Q: The target is the Macrococcus protein heptaprenyl pyrophosphate synthase subunit A, and the binder is a nanobody of 116 residues. These are the sequences I'm starting from, each numbered sequentially along its own chain.
Target sequence: MSFYERFLNDIDQLKKRYPFFEMIQVNQDILAQTKLLDLDDQTKCAILAIDTSMRMQDMVDDSNKDRYVLSTDLLSALFYRYLASPFQQTQYQVLTECVARQNELKQLYSQSNDPVVKEKIDNIFVTPFMA
Starting nanobody: QVQLVESGGGLVQPGGRLRLSCAASGFDISRYFTQWYRQSPGTERELVAAIFSIGNYTDYGDSVKGRFTISRDNAKTTVYLEMNSLKPEDTATYYCSAIKGALAYWGRGTQVTVSS

Here is the predicted structure of the unmutated complex.
């Protein structure tokens, strides 16, 4: 079973347990890049969970607030579950630093609209693992 | 200092009740997805209850539905687990966690023992 099939199975379980749960499509560029990384499957699944969660958080508006906030809570919990079985201290530290850095870059982007900054935001969770 | 501390565990007879507390310091727990887990020796950890970061939406493990209640007191920055009709099978170490995005805090656990 590929890491992506494992991820989608876990998403299907969330949908079964939580009728409100919804998730946007996994970003196809991030999925393609993640497949090529020299990482274990749980870390790859963690990347998909947190990347998708952060993109959904950016899409929150009055029409989807309850659903998206609740759904991103579940995706964040799934991210930790992937990194805890077994605990991946290095990957955990790298990915949590990526979240902090992405938030800084989003602030910068809101002021500048710089496409170079946008590219860094879009790839933040795969960039640290590229050679 | 940022931390979560569980308390309220102890020894109780079957049919009894306890209230566990998960007290946050250094952050506002009302904005966090908070979960209670439990683990007995020789078993895997089990989800007991969860309260979401908004709307007081909650979830419970099948074995505790109707007996346990999770709640939040934002004024005291504490999440509670009210445990009623306790059974010997509820004997475990109970842990809380609080999650927001990539941030997570875990407590050290509190022991609950249900025996006659």
């Amino acid at each position: 079973m590929s890491f992506y099939e494992r991820f989608l199975n876990d998403i299907d379980q969330l949908k079964k347990r939580y009728p409100f749960f919804e998730m946007i499509q996994v970003n196809q560029d991030i999925l393609a890049q993640t497949k090529l990384l020299d990482l274990d499957d749980q870390t790859k699944c963690a990347i998909l969970a947190i990347d998708t969660s952060m993109r959904m958080q950016d899409m929150v508006d009055d029409s989807n607030k309850d659903r998206y906030v609740l759904s991103t809570d579940l995706l964040s919990a799934l991210f930790y579950r992937y990194l805890a079985s077994p605990f991946q201290q290095t990957q955990y530290q790298v990915l949590t630093e990526c979240v902090a850095r992405q938030n800084e870059l989003k602030q910068l982007y809101s002021q500048s609209n710089d496409p170079v900054v946008k590219e860094k935001i879009d790839n933040i969770f795969v960039t640290p693992f590229m050679a | 200092q940022v931390q979560l501390v569980e308390s309220g565990g102890g020894l109780v007879q079957p049919g009894g009740r306890l209230r566990l507390s998960c007290a946050a310091s250094g952050f506002d727990i009302s904005r966090y997805f908070t979960q209670w887990y439990r683990q007995s020796p020789g078993t895997e950890r089990e989800l007991v209850a969860a309260i979401f970061s908004i709307g007081n939406y909650t979830d419970y493990g099948d074995s505790v539905k109707g007996r346990f209640t999770i709640s939040r007191d934002n004024a005291k920055t504490t999440v509670y687990l009210e445990m009623n009709s306790l059974k010997p099978e509820d004997t475990a170490t109970y842990y809380c966690s609080a999650i927001k995005g990539a941030l997570a805090y875990w407590g050290r656990g509190t022991q609950v023992t249900v025996s006659s």
What is this target, and where does the nanobody sit on it?

A: It is one of two subunits of an enzyme that builds the isoprenoid chain of menaquinone, and the sequence may cover only one domain. Structures and outcomes alike are computed, not measured, so every effect on binding here is a prediction.

The modelled site is mostly helical, with Y18 and F20 contributed by loops. It mixes greasy and aromatic residues (V69, L70, A77, Y80, V99) with charged ones (R17, D66, D73). In the starting model, the binder's CDR2 does much of the work: F52 lies against Y18, F20, L70, D73 and L74, I54 meets D66, V69 and L70, and D59 forms a salt bridge with R17. F33 in CDR1 touches D73 and A77. CDR3 covers the region around S76, Y80, T96 and V99. This design is the first reference.

Q: How does A102→W alter the way the binder recognises the target?

A: Predicted recognition is essentially unchanged, so the reference stays as it is. In CDR3, the binder's A102 touches the target's T96 and V99, and its backbone hydrogen-bonds to Y80. W102 keeps that bond and spreads over I50, S53, M54, S76, F79, Y80 and V99. Elsewhere, binder F52 loses D73, and the backbone bonds from binder S53 to D73 and from L103 to Y80 disappear. The larger aromatic surface is probably offset by those losses.

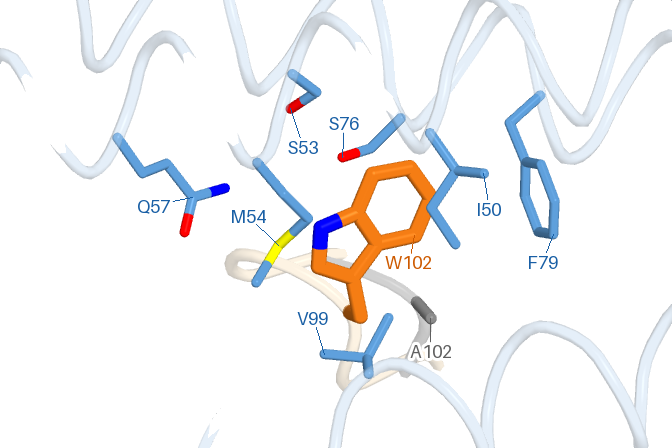
Close-up of A102→W, old side chain gray and new one orange, with target residues I50, S53, M54, Q57, S76, F79 and V99 in blue. The close-ups each come from a single predicted structure, whose polar contacts are dashed; the text follows the consensus of the predictions, so the two can differ.

Q: Tell me whether the A104→V variant gains or loses affinity for the target.

A: It gains predicted affinity, a plain improvement, and V104 enters the reference. A104, late in CDR3, touches the target's Y80 and hydrogen-bonds to it through its backbone. V104 reaches both Y80 and Y92, and its backbone bond moves to Y92. The extra nonpolar bulk probably suits this pair of aromatic residues, though neighbouring contacts shift too.

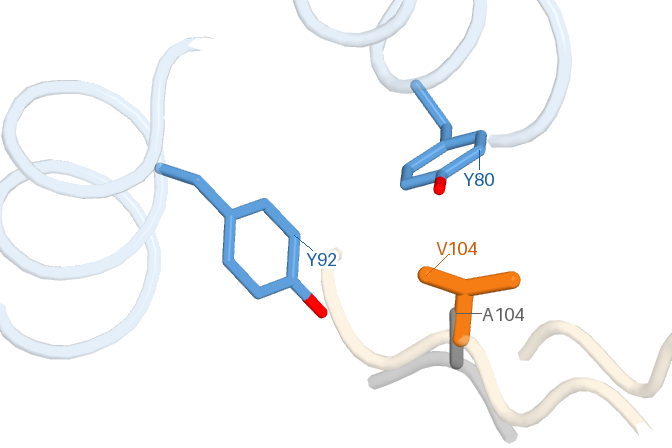
Close-up of A104→V beside target residues Y80 and Y92.

Q: Does the double edit R31→K with V104→L compromise binding relative to the reference?

A: No, it's a predicted improvement, again a plain one, and both edits are carried forward. Position 31, in CDR1, has no steady target contact before or after, and its positive charge is kept. L104 rests on Y80 and returns the backbone bond to that residue, giving up V104's contacts with Y92. Nearby, the backbone bond of binder G101 moves from S76 to N103. The edits came together, so the gain can't be assigned to either.

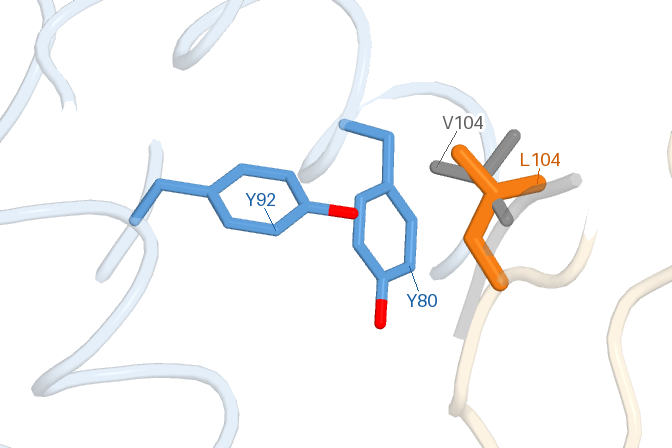
Close-up of V104→L beside target residues Y80 and Y92.

Q: How does G101→P alter the way the binder recognises the target?

A: Predicted recognition worsens, plainly, so G101 stays. In the reference, this CDR3 glycine contributes a backbone hydrogen bond to the target's N103. P101 loses it and instead touches M54 and S76, while the backbone bond from binder L104 to Y80 also goes. Proline's rigid ring probably suits this stretch of loop poorly, and the new contacts don't make up for it.

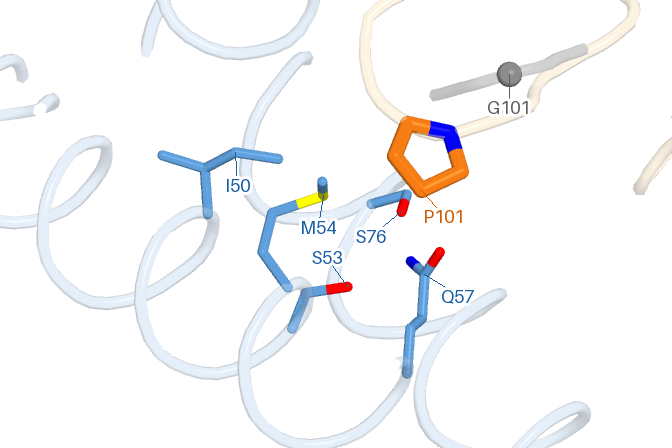
Close-up of G101→P, with the old binder laid onto the new pose, near target residues I50, S53, M54, Q57 and S76.

Q: Tell me whether the D59→T variant gains or loses affinity for the target.

A: It loses predicted affinity, and by a large margin, so D59 stays. This CDR2 aspartate makes a salt bridge with the target's R17, hydrogen-bonds to Y18 and lies against Y18. T59 still hydrogen-bonds to both residues, but it is uncharged. The likely cost is the lost negative charge opposite R17, which hydrogen bonds alone don't seem to replace.

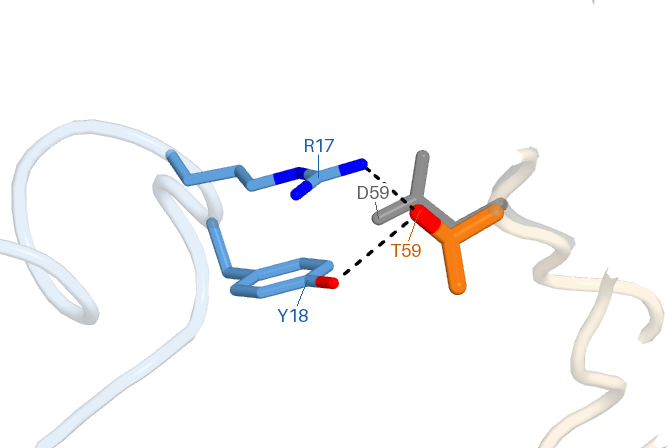
Close-up of D59→T beside target residues R17 and Y18.

Q: Does L103→H compromise binding relative to the reference?

A: Yes, it is predicted to compromise it badly, and L103 is kept. The CDR3 leucine sits against the target's V99. H103 makes only slight contact with Y80 and T96, and the backbone bond from binder G101 to N103 is lost as well. A polar ring is probably a poor substitute for a greasy side chain beside V99.

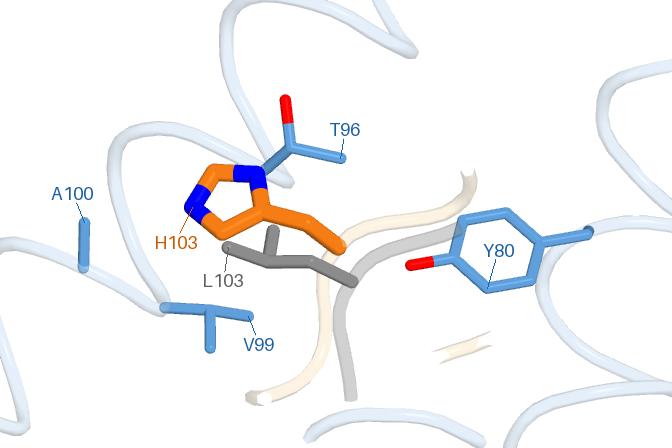
Close-up of L103→H near target residues Y80, T96, V99 and A100.

Q: How does I54→V alter the way the binder recognises the target?

A: Predicted recognition is about the same, and the reference keeps I54. In CDR2, both isoleucine and the slightly smaller valine touch the target's D66, V69 and L70. Both are nonpolar and branched, which probably explains the tolerance. The model also drops the backbone bond from binder G101 to N103, with no clear penalty, so that bond alone doesn't appear decisive.

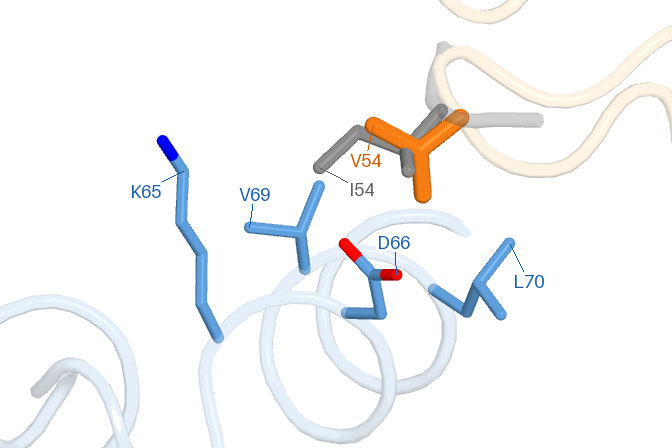
Close-up of I54→V beside target residues K65, D66, V69 and L70.

Q: Tell me whether the F52→L variant gains or loses affinity for the target.

A: It loses predicted affinity, plainly though not drastically, so F52 stays. The CDR2 phenylalanine spans Y18, F20, L70, D73 and L74 on the target. L52 keeps F20, L70 and L74 but gives up Y18 and D73, and binder D59 no longer lies against Y18. Leucine is still greasy, but it lacks the aromatic ring, which probably helps cover this broad patch.

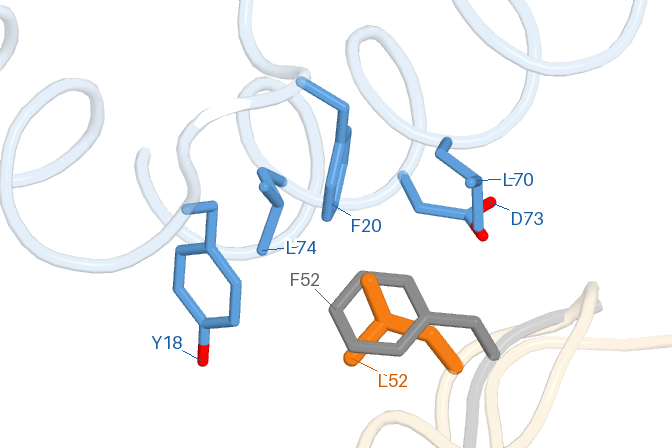
Close-up of F52→L among target residues Y18, F20, L70, D73 and L74.

Q: Does F33→N compromise binding relative to the reference?

A: Yes, the predicted loss is large, and F33 remains. In CDR1, the phenylalanine touches the target's D73 and A77. For N33 the model gives no reliable placement, so its contacts can't be described. The likeliest reading is that a small polar side chain can't replace the aromatic surface.

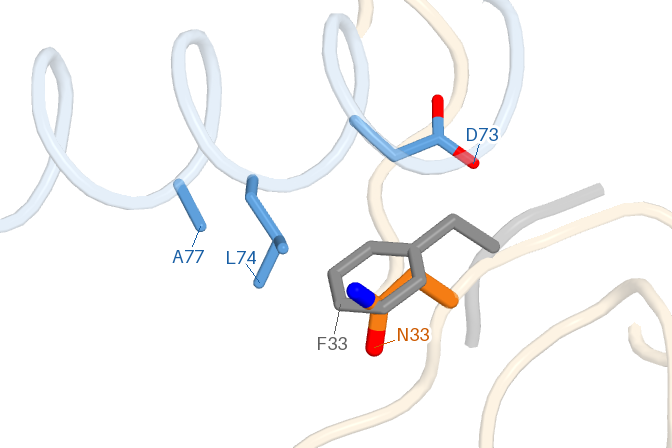
Close-up of F33→N near target residues D73, L74 and A77.

Q: How does G101→S alter the way the binder recognises the target?

A: Predicted recognition improves, a plain gain, and S101 joins the reference. The listed contact is the same before and after: a backbone hydrogen bond from binder position 101 to the target's N103. The serine side chain adds no recorded contact, so the contacts don't explain the gain. They do show that, unlike proline, serine keeps the N103 bond.

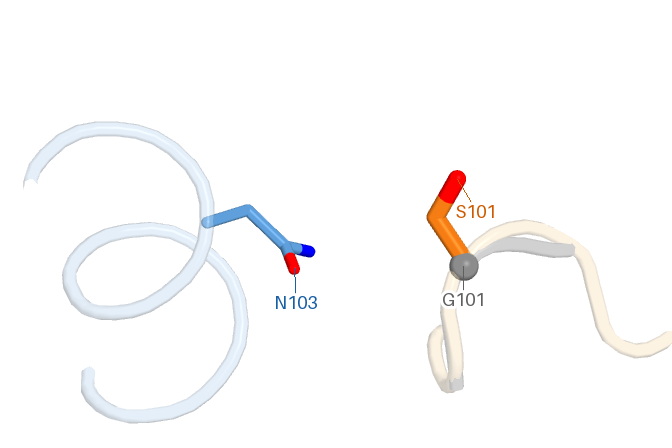
Close-up of G101→S beside target residue N103.

Q: Tell me whether the D59→M variant gains or loses affinity for the target.

A: It loses predicted affinity, again by a large margin, and D59 stays. M59 still touches Y18, but the salt bridge to the target's R17 and the hydrogen bond to Y18 are gone. Binder F52 also loses its contact with Y18. As with threonine here, the missing negative charge is the probable problem, and methionine's greasy length doesn't compensate.

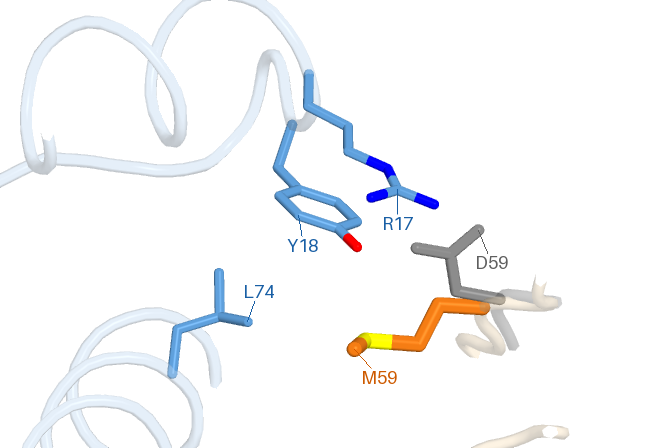
Close-up of D59→M near target residues R17, Y18 and L74.

Q: Does the double edit I54→N with I99→W compromise binding relative to the reference?

A: Yes, severely, according to the prediction, and neither edit is kept. In CDR2, N54 retains only L70, losing D66 and V69. In CDR3, W99 touches S76 and A77, just as I99 does. Backbone bonds from binder Y60 to R17 and from S101 to N103 also vanish. Polar asparagine suits the greasy V69 and L70 less well and may contribute, but the pair leaves the blame unsettled.

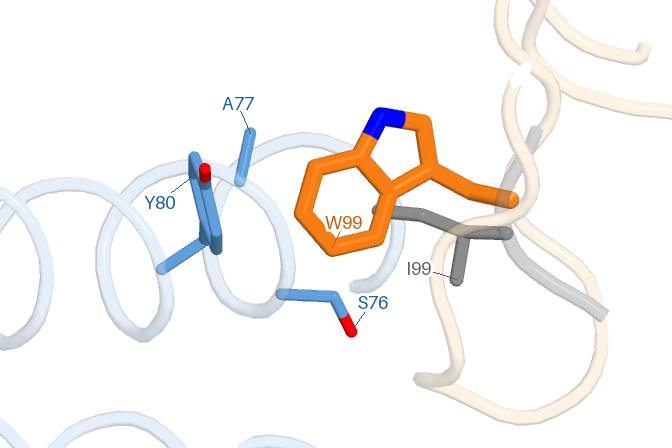
Close-up of I99→W near target residues S76, A77 and Y80.

Q: How does the double edit G55→R with S101→Y alter the way the binder recognises the target?

A: Predicted recognition is about the same, so G55 and S101 remain. G55, in CDR2, has no steady target contact, whereas R55 forms a salt bridge with the target's D66. Y101 keeps the backbone bond to N103. The added opposite-charge pairing brings no net predicted gain, and the contacts don't show whether the tyrosine offsets it.

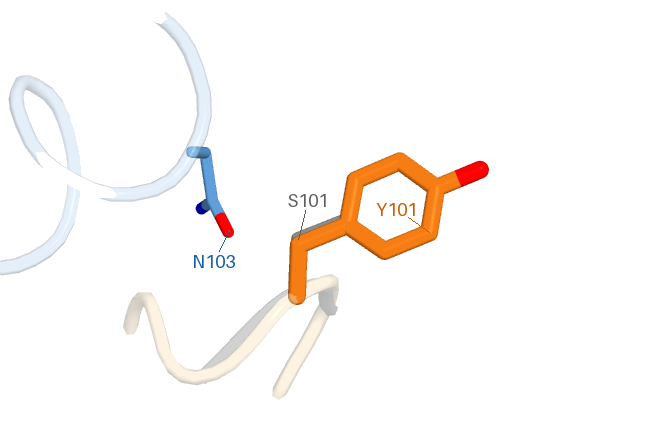
Close-up of S101→Y beside target residue N103.

Q: Tell me whether the variant with F33→I and A102→L gains or loses affinity for the target.

A: It loses predicted affinity, heavily, and both original residues stay. F33 touches D73 and A77, while A102 meets M54 and hydrogen-bonds to Y80 through its backbone. Neither I33 nor L102 is placed reliably in the model. Isoleucine lacks phenylalanine's aromatic ring, a possible factor, but the two effects can't be separated.

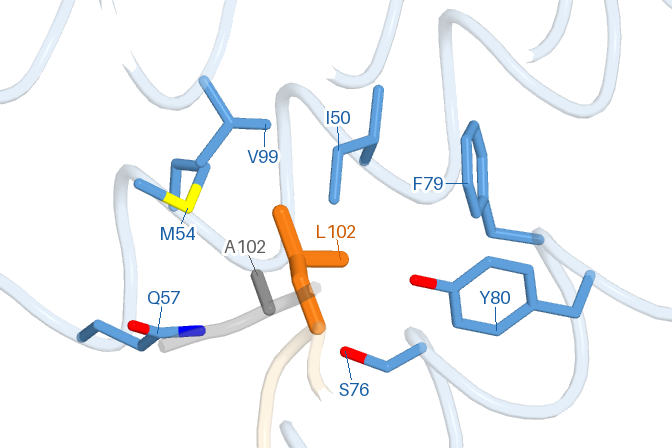
Close-up of A102→L near target residues I50, M54, Q57, S76, F79, Y80 and V99.

Q: Does the double edit I54→F with L103→G compromise binding relative to the reference?

A: Yes, with a large predicted loss, and neither edit is adopted. F54 touches K65, D66 and V69 on the target but gives up L70. G103 gains a backbone bond to Y80 yet loses L103's contacts with T96 and V99. Removing the greasy side chain at 103 is a likely contributor, though F54's share is unknown.

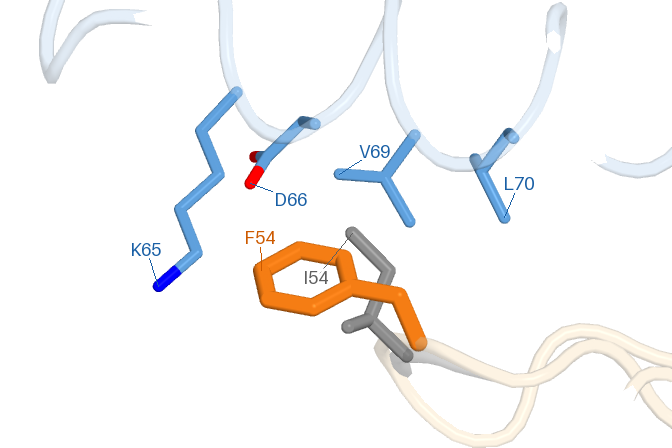
Close-up of I54→F beside target residues K65, D66, V69 and L70.

Q: How does Y57→H alter the way the binder recognises the target?

A: Predicted recognition is about the same, and Y57 stays in the reference. Both the CDR2 tyrosine and its histidine replacement rest against the target's F20 and L70. Both side chains are aromatic rings, which probably lets one stand in for the other.

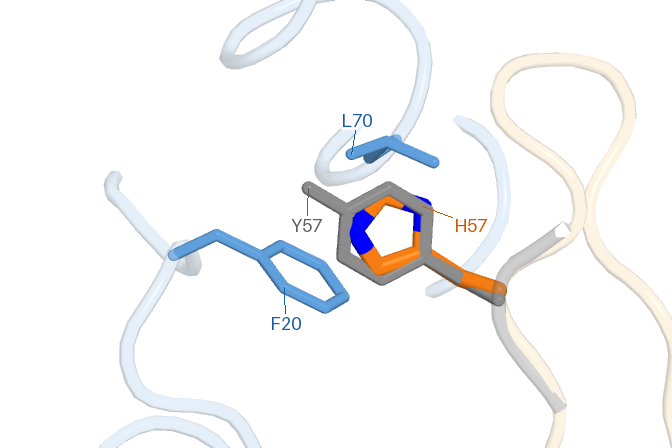
Close-up of Y57→H beside target residues F20 and L70.

Q: Tell me whether the variant with F33→K and Y57→I gains or loses affinity for the target.

A: It loses predicted affinity by a large margin, and neither edit is kept. K33 holds D73 but loses A77, while I57 still touches F20 and L70. Binder F52 and S53 lose contacts with D73, and S101 swaps its backbone bond to N103 for a hydrogen bond to Q57. Losing the aromatic ring at 33 probably matters, but the edits aren't isolated.

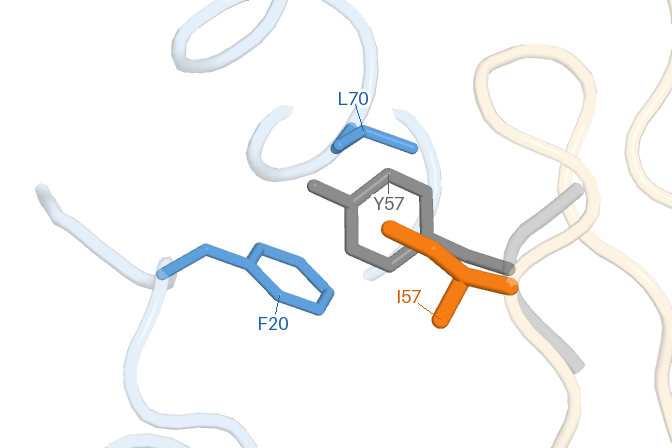
Close-up of Y57→I beside target residues F20 and L70.

Q: Which design ends up on top, and how does it compare with the start?

A: The reference carrying R31→K, G101→S and A104→L is the overall best, predicted to be far better than the starting design. Its interface is modelled with confidence, though whether it really binds is unknown.
Final nanobody: QVQLVESGGGLVQPGGRLRLSCAASGFDISKYFTQWYRQSPGTERELVAAIFSIGNYTDYGDSVKGRFTISRDNAKTTVYLEMNSLKPEDTATYYCSAIKSALLYWGRGTQVTVSS

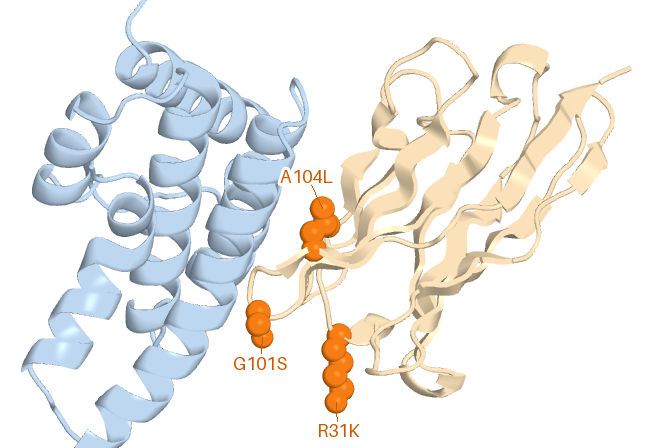
The whole final complex, target pale blue and binder pale orange, with the side chains that differ from the start as orange spheres.

Q: So what does this target want from a binder?

A: The predictions favor a negative charge at binder position 59, facing the target's R17: both uncharged replacements fall far behind. They favor phenylalanine at 52, across Y18, F20, L70, D73 and L74, and at 33, against D73 and A77. Asparagine alone is very costly at 33; isoleucine and lysine fail there only alongside other edits.

At 54, keep a compact greasy residue such as isoleucine or valine beside V69 and L70; asparagine and phenylalanine are doubtful, each tested in a pair. At 103, leucine suits T96 and V99, and histidine should be avoided. At 104, more nonpolar bulk than alanine looks favorable near Y80, though leucine's step beyond valine came with R31→K.

Position 101 favors serine over glycine for reasons the contacts don't reveal, and proline should be avoided. Position 57 accepts tyrosine or histidine. Finally, added contact isn't enough by itself: tryptophan at 102 touches much more of the target without a predicted gain.